Our target is a Secretion system C-terminal sorting domain-containing protein from unclassified Runella.

Target sequence: MTDNGLFATVLPNPVTNMLRLKIQDSKGQVVQTVLTDASGRQVMGRKFVPETNTHQEEFGVSELPTGMYFLKVTTADQQATLKVVKVQ

Starting binder: SKRKVANRLFNKLGAAVQEYPTGSDEAKEKSKRATRSELKSYIDEGLLSPSDIREILESVKRKAREMLPPEYGKAADEFLDFLLEFVEEEENQ

This is the structural model for those sequences.
Amino acid sequence: MTDNGLFATVLPNPVTNMLRLKIQDSKGQVVQTVLTDASGRQVMGRKFVPETNTHQEEFGVSELPTGMYFLKVTTADQQATLKVVKVQ
Amino acid sequence: SKRKVANRLFNKLGAAVQEYPTGSDEAKEKSKRATRSELKSYIDEGLLSPSDIREILESVKRKAREMLPPEYGKAADEFLDFLLEFVEEEENQ
């Protein structure tokens, strides 16, 4: 029933310097990622097309203020929003 | 559609299961209560059966085991098993 669902992870969380997004089952699809702060303002964004079934992206976040962020991950059919806590 | 609703729930549970281990005890209790209430509303509104929700929860559990670090496993299982217990109770009504 849920074989087309989106499961993505973001680690470490809390994060200090480098956030790693891992995504499966999106090979060949355009993946849009948008990181927003607590007020909803976009602070980072990236598009990519995974070339393998398991794919990782790294985001440098050392310059971001401490606080709560939300990473929205969007594929053609699906989306998920992951809470990220930035600490120093 | 039922498949779209199921996929949306799967995606939300996937996010919740990785957030849960990082929360305080209070945040964990709030998350469990809020998620249970959401599942109940799906059942009460006829959008998903308890059996549908059990299948979704088991799929999230398998994905969490594959993708999350082992140190998350105890808390992730706590969250998902709480919800599976609720669904079992609903199946027996």

Every structure and every outcome here is computed: the effect of each sequence change is inferred from how a structure prediction model judges the interface, and nothing has been measured.

## Candidate 1: F10Y + M67H + L68F

Three mutations go in together. On the binder's helix 1, Phe10 packs against the target's Gly5, Leu6 and Phe7. On helix 3, Met67 lies over a patch running from Phe7 to Gln24, and in the loop just after it, Leu68 packs on Thr9.

Predicted binding is greatly improved, so all three mutations stay in the working design. Tyr10 now packs on Asn4 and Phe7, His67 hydrogen-bonds to Gln24, and Phe68 covers both Phe7 and Thr9. A likely reason is that polar groups now meet a partly polar surface while aromatic contact with Phe7 is kept. The three arrive together, so none can claim the credit.

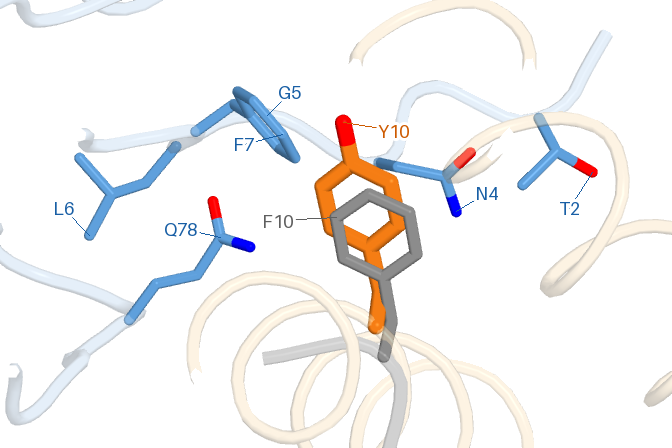
F10Y beside the target's Asn4, Gly5, Leu6 and Phe7, with the old side chain gray, the new one orange and target residues blue. The close-ups each come from a single predicted structure, whose polar contacts are dashed; the text goes by what most predictions agree on, which may be fewer bonds.

## Candidate 2: N11R

Next to Tyr10 on helix 1 sits Asn11. Its side chain hydrogen-bonds to the backbone of the target's Leu6 and to Gln78, and it packs on Gln79 and Ala80. Here it becomes arginine.

Predicted binding is sharply reduced, and the working design stands. The model no longer settles on a confident way to dock the binder, so there are no new contacts to read. Arginine is much larger than asparagine and carries a charge, which probably suits this closely contacted spot poorly.

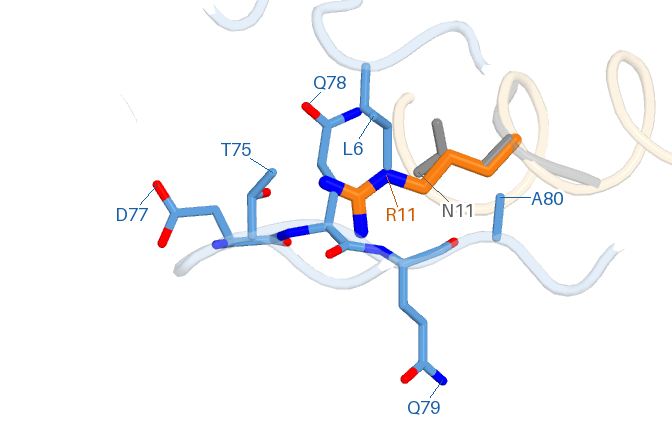
N11R laid onto the earlier design's pose, near the target's Leu6, Gln78, Gln79 and Ala80.

## Candidate 3: N7Q + G14M + E19W

All three positions are on helix 1. Asn7 packs on the target's Gln78, Gly14 just grazes Phe7, and Glu19 forms a salt bridge with Lys83.

The result is a large drop in predicted binding, and none of the three is kept. Docking becomes uncertain again. Tryptophan has no charge to offer Lys83, so the lost salt bridge is a plausible contributor, but the trial cannot separate it from the other two changes.

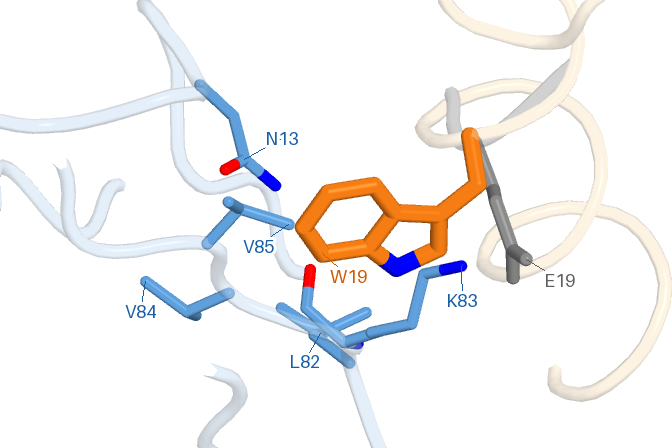
E19W laid onto the earlier design's pose, near the target's Lys83 and its neighbors.

## Candidate 4: Y10N + K63G + H67E

This one returns to Tyr10 and His67 and adds Lys63, on helix 3. Tyr10 packs on the target's Asn4 and Phe7, His67 hydrogen-bonds to Gln24, and Lys63 packs on Phe7 while pairing with the negative charge of Asp25.

Predicted binding falls steeply, and the working design is unchanged. No trustworthy docked arrangement comes back. Glycine has no side chain with which to answer Asp25, which probably hurts, though the shares of the three mutations remain unknown.

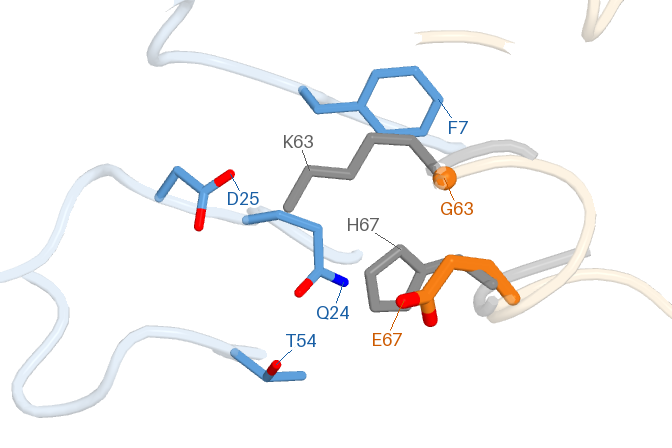
K63G and H67E laid onto the earlier design's pose, near the target's Phe7, Gln24 and Asp25.

## Candidate 5: R3N + P69F + Y72D

Arg3, near the start of helix 1, has no steady contact with the target. Pro69, in the loop after helix 3, and Tyr72, on helix 4, both pack on the target's Leu11.

Predicted binding is much reduced, so the trio is dropped. The model gives no reliable pose. Aspartate puts a negative charge where an aromatic ring had covered a greasy leucine, a likely mismatch, but one tested only in company.

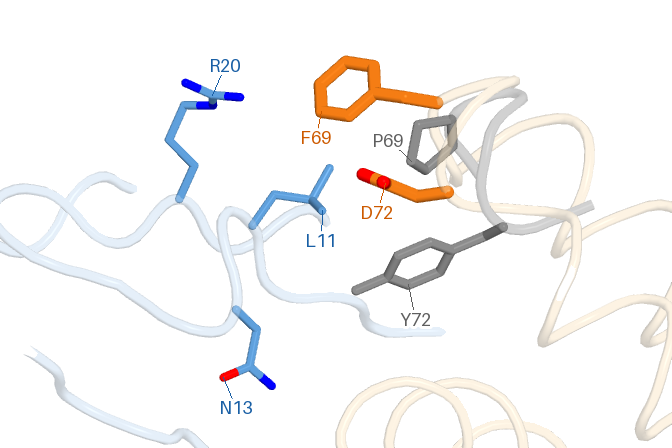
P69F and Y72D near the target's Leu11, Asn13 and Arg20.

## Candidate 6: S59T

A single mutation on helix 3. Ser59 hydrogen-bonds to the target's Asn4, and threonine adds one methyl group to that side chain.

Predicted binding is improved, clearly though less dramatically than with the first candidate, and S59T joins the working design. Thr59 itself only brushes Thr2, Asp3 and Asn4. The larger change is at the binder's Tyr10, which now hydrogen-bonds to the backbone of Gly5 and Leu6 and packs on Gly5, while giving up Phe7. Contacts are both gained and lost, so they do not settle why this version scores better.

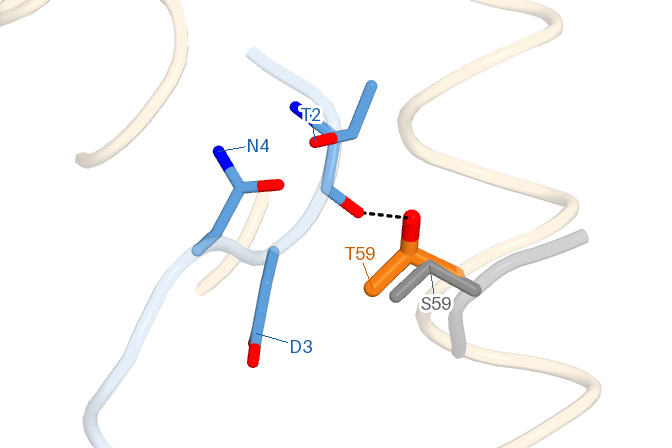
S59T near the target's Thr2, Asp3 and Asn4.

## Candidate 7: Y72T

Tyr72 gets a test of its own. On helix 4, its ring packs on the target's Leu11, and threonine takes its place.

Predicted binding drops sharply, so tyrosine stays. Thr72 has no steady contact with the target. On helix 1, Asn7 stops packing on Gln78 and Asn11 loses its hydrogen bond to the backbone of Leu6. The simplest inference is that threonine is too small to replace the tyrosine's cover over Leu11.

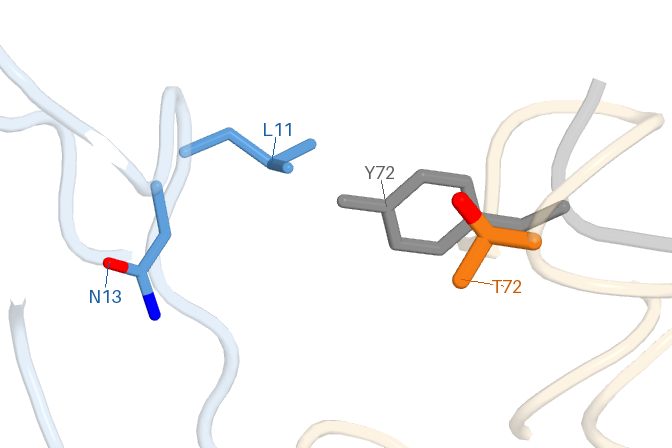
Y72T near the target's Leu11 and Asn13.

## Candidate 8: N7D + K63W + Y72W

In the working design, Asn7 hydrogen-bonds to the target's Asn4 and packs on Gln78. Lys63 forms salt bridges with Asp3 and Asp25, hydrogen-bonds to the backbone of Gly5 and packs on Phe7. Tyr72 covers Leu11.

Predicted binding is heavily reduced, and nothing is carried forward. The docking is no longer confident. Tryptophan at 63 cannot pair with two aspartates, which probably costs something, but the contributions of the three mutations stay tangled.

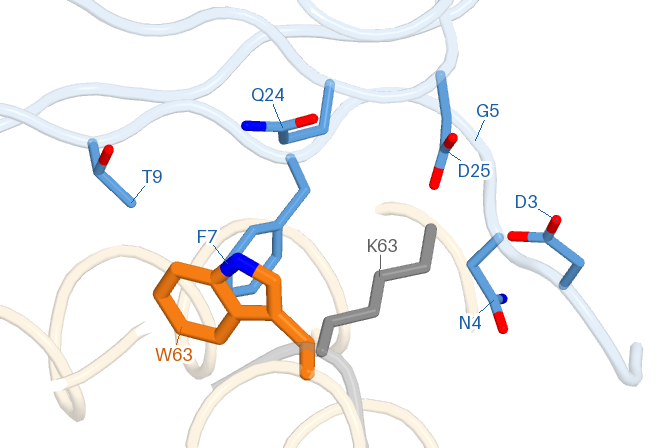
K63W laid onto the earlier design's pose, near the target's Asp3, Gly5, Phe7 and Asp25.

## Candidate 9: E55F

Glu55, on helix 3, lies at the edge of the interface, lightly touching the target's Met1 and Thr2. The mutation swaps its charge for a large hydrophobic ring.

Predicted binding is much reduced, and Glu55 remains. Yet Phe55 does pack on Met1, so this candidate gains a contact and still loses ground. The listed contacts do not explain it. What it does show is that added contact is not always added binding, even in a prediction.

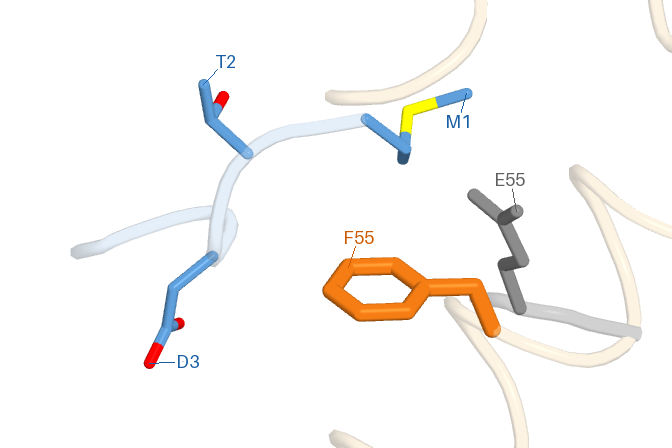
E55F near the target's Met1, Thr2 and Asp3.

## Candidate 10: T59N

Back to position 59 on helix 3, where Thr59 grazes the target's Thr2, Asp3 and Asn4. Asparagine offers a more polar side chain.

Predicted binding is essentially unchanged, so the working design keeps threonine. Asn59 hydrogen-bonds to Asn4, much as the original serine did. Tyr10 meanwhile loses its hydrogen bonds to the backbone of Gly5 and Leu6 and packs on Phe7 instead. The two arrangements seem to balance, which warns against treating those Tyr10 hydrogen bonds as decisive.

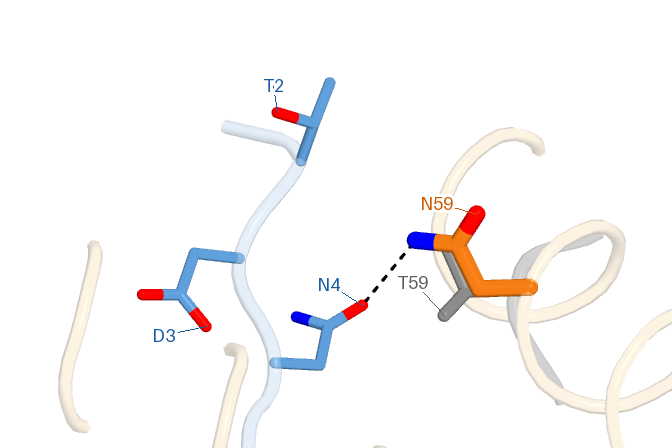
T59N near the target's Thr2, Asp3 and Asn4.

## Candidate 11: Q18S

Gln18, on helix 1, reaches a strand of the target: its side chain hydrogen-bonds to the backbone of both Ala8 and Val10 and packs on Thr9. Serine is polar too, but shorter.

Predicted binding is sharply reduced, and glutamine stays. Ser18 keeps Thr9 and the bond to Val10 but loses the one to Ala8. The binder's Thr22 picks up Asn13, while Asn11 loses its hydrogen bond to Gln78. Serine's short side chain probably cannot span both backbone positions.

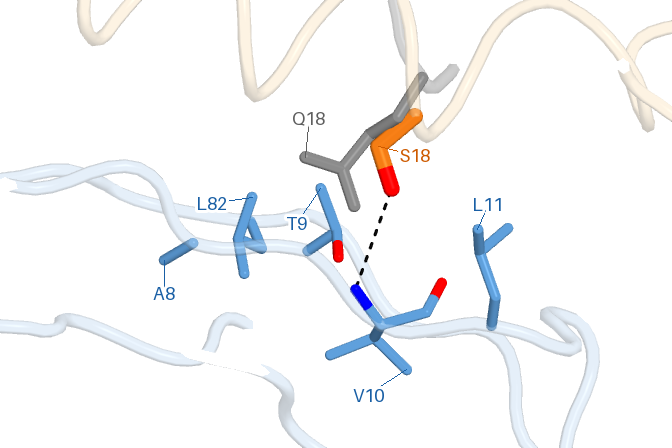
Q18S near the target's Ala8, Thr9 and Val10.

## Candidate 12: Y72I

Helix 4 again, with Tyr72 still packed on the target's Leu11. This time the replacement is isoleucine, which is hydrophobic but not aromatic.

Predicted binding is again much reduced, and the mutation is rejected. Ile72 makes no steady contact with the target. Elsewhere Tyr10 and Val17 pack on Phe7, but Tyr10 loses its backbone hydrogen bonds. Taken with Y72T, this suggests that greasiness alone is not enough here, and that the larger aromatic side chain matters.

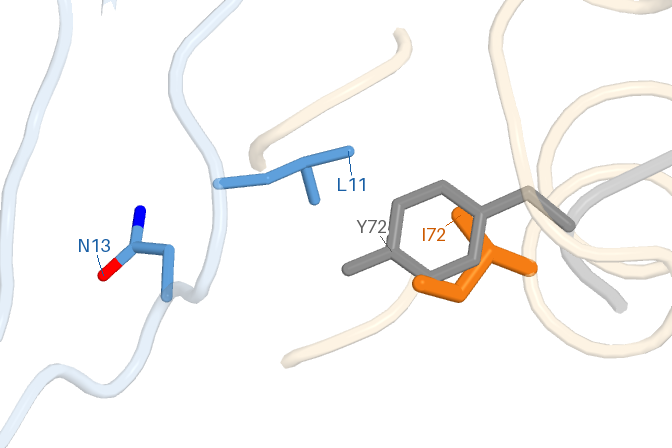
Y72I near the target's Leu11 and Asn13.

## Candidate 13: Y10A + N11S + H67N

Three contact residues shrink at once. Tyr10 packs on the target's Asn4, Gly5 and Leu6 and hydrogen-bonds to the backbone of the last two. Asn11 bonds to the backbone of Leu6 and to Gln78. His67 packs on Phe7 and Gln24, with a hydrogen bond to Gln24.

Predicted binding falls a long way, so all three revert. Ala10 only skims Gly5 and Leu6, Ser11 keeps just Gln78, and Asn67 turns to Lys22. Smaller side chains probably leave too much contact unfilled, though the blame cannot be divided.

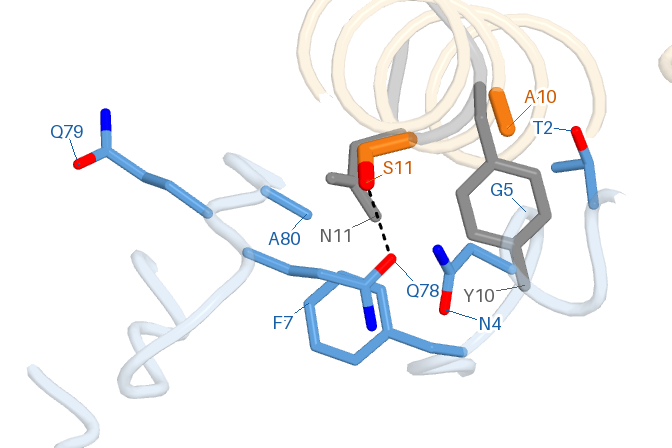
Y10A and N11S near the target's Asn4, Gly5, Gln78 and Gln79.

## Candidate 14: Y10K + F68N + P69L

Tyr10 has the contacts just described. In the loop after helix 3, Phe68 packs on the target's Phe7 and Thr9, and Pro69 packs on Leu11.

There is a large loss of predicted binding, and the working design holds. No dependable pose emerges. Two aromatic side chains give way to a charged and a polar one, which likely weakens the hydrophobic contact. P69L, itself a hydrophobic swap, cannot be judged separately.

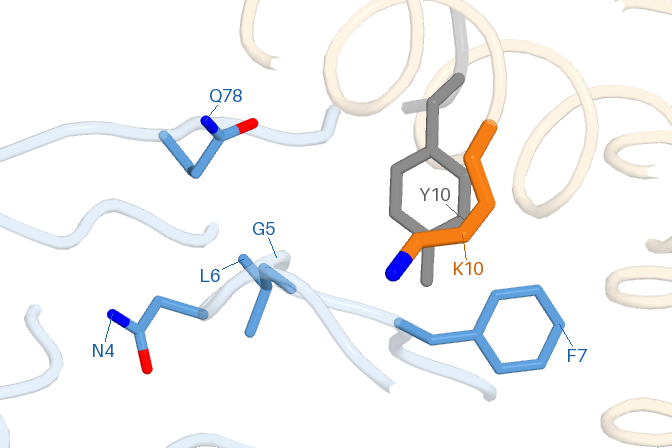
Y10K near the target's Asn4, Gly5, Leu6 and Phe7.

## Candidate 15: Q18M + D52P + E55V

Gln18 holds the backbone of the target's Ala8 and Val10. Over on helix 3, Asp52 and Glu55 touch the target only lightly, around Met1 and Thr2.

Predicted binding is strongly reduced, and nothing is kept. The whole pose shifts: Met18 packs on Phe7 and Ala8, while Pro52 and Val55 have no steady contact. Methionine cannot replace glutamine's hydrogen bonds, a probable cost, but proline within a helix is disruptive too, so the cause stays open.

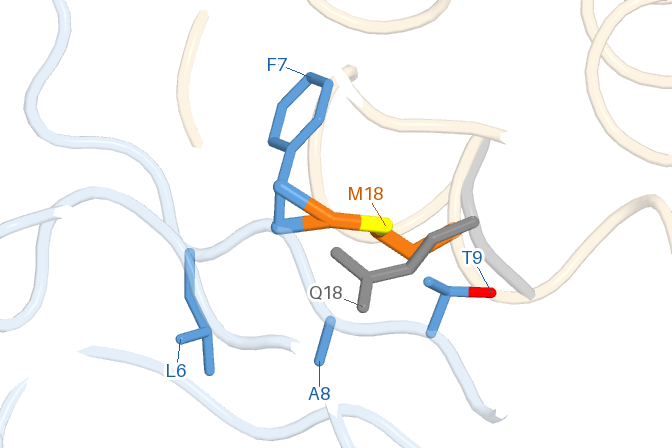
Q18M near the target's Phe7, Ala8 and Thr9, with the old binder laid onto the new pose.

## Candidate 16: Y10F + N11R + T59K

Phenylalanine returns to position 10, removing the hydroxyl from a side chain that hydrogen-bonds to the backbone of the target's Gly5 and Leu6. Asn11, bonded to Leu6 and Gln78, becomes arginine again, and the lightly placed Thr59 becomes lysine.

Predicted binding is greatly reduced, and the working design is untouched. Docking confidence is lost. N11R also failed to hold a pose by itself, so its bulk and charge are a reasonable suspect, with the other two unresolved.

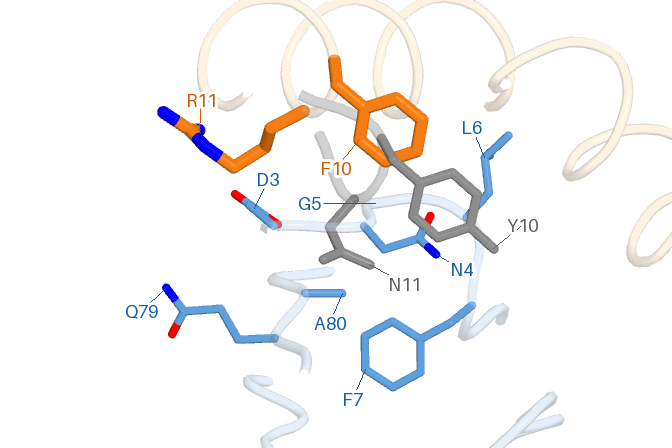
Y10F and N11R near the target's Gly5, Leu6, Gln79 and Ala80.

## Candidate 17: Y10F + K30I + Y72E

Y10F comes back in different company. Lys30, on helix 2, has no steady contact with the target, and Tyr72 still packs on Leu11.

Predicted binding drops severely, so none of these is adopted. Once more the model finds no confident pose. Glutamate sets a charge against hydrophobic Leu11, probably a poor match, and every other replacement tried at 72 has also come with a sharp loss. Y10F alone remains untested.

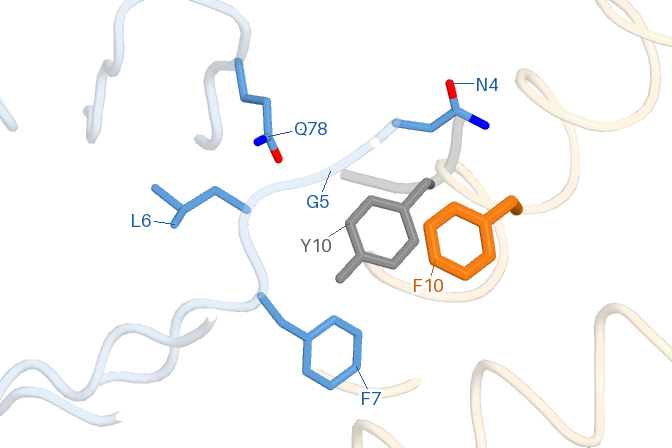
Y10F near the target's Asn4, Gly5, Leu6 and Phe7.

## Candidate 18: R62Y

Arg62, on helix 3 beside Lys63, has no steady contact with the target. The mutation trades its positive charge for an aromatic ring.

Predicted binding is sharply reduced, and arginine stays. Tyr62 does not touch the target steadily either. Tyr10 loses its backbone hydrogen bonds and shifts toward Phe7, but T59N brought a similar change at no predicted cost. The contacts therefore leave this drop unexplained.

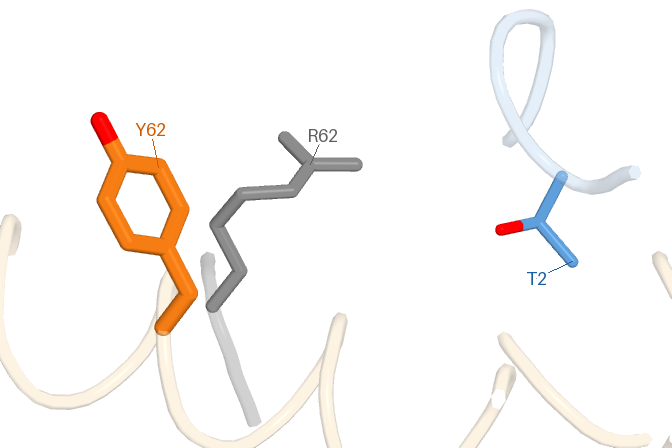
R62Y near the target's Thr2.

## Candidate 19: E55N

Glu55 on helix 3 returns, still only brushing the target's Met1 and Thr2. Asparagine keeps it polar but removes the charge.

Predicted binding is unchanged, and the working design keeps glutamate. Asn55 has no steady contact with the target. The light touch from Glu55, and its charge, therefore seem dispensable in the model.

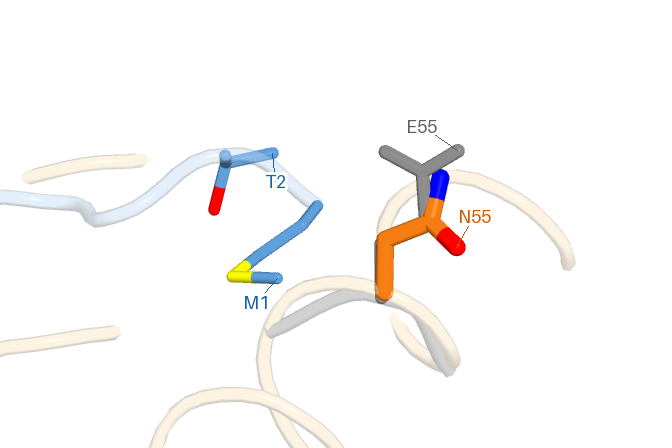
E55N near the target's Met1 and Thr2.

## The design we end with

The best design overall is the one that carries F10Y, M67H, L68F and S59T. Its predicted binding is far better than the starting binder's, and its modelled interface is confident.

Final binder: SKRKVANRLYNKLGAAVQEYPTGSDEAKEKSKRATRSELKSYIDEGLLSPSDIREILETVKRKAREHFPPEYGKAADEFLDFLLEFVEEEENQ

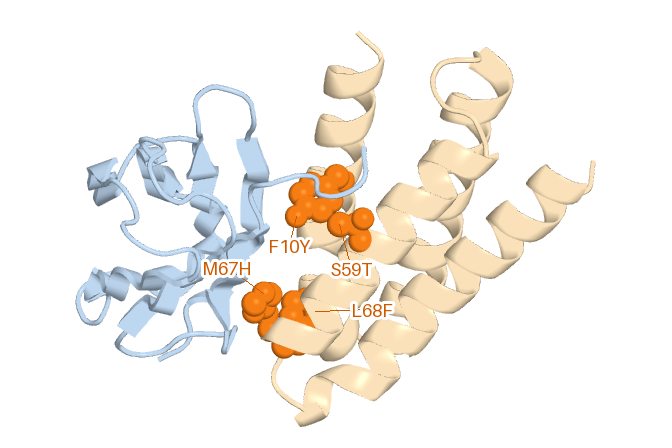
The whole final complex, target pale blue and binder pale orange, with side chains that differ from the start shown as orange spheres.

## What this target wants from a binder

The predictions favor a binder whose helix 1 reads the target's edge with polar side chains of the right size. Gln18 is the clearest case: shortening it to serine is costly by itself. Asn11 is another, since arginine fails there alone. Glu19 offers the negative charge that Lys83 calls for, though its replacement was tested only alongside others.

On helix 3, the predictions favor a positive charge at 63, facing Asp3 and Asp25. Both replacements came in groups, so that lesson is likely rather than proven. Threonine at 59 is favored over serine, and asparagine does equally well.

Around Phe7, Thr9 and Leu11, the favored surface is largely aromatic. Tyr72 has the strongest support, because neither threonine nor isoleucine can stand in for it. Tyr10, His67 and Phe68 arrived as a successful set, and their separate worth is unknown. Pro69 also covers Leu11, but was changed only in groups.

What should a designer avoid? Small or charged side chains over Leu11, a bulky charge at 11, and a large hydrophobic ring at 55, where polar residues are tolerated. Position 62 deserves care as well: it touches nothing steadily, yet changing it to tyrosine is predicted to be costly.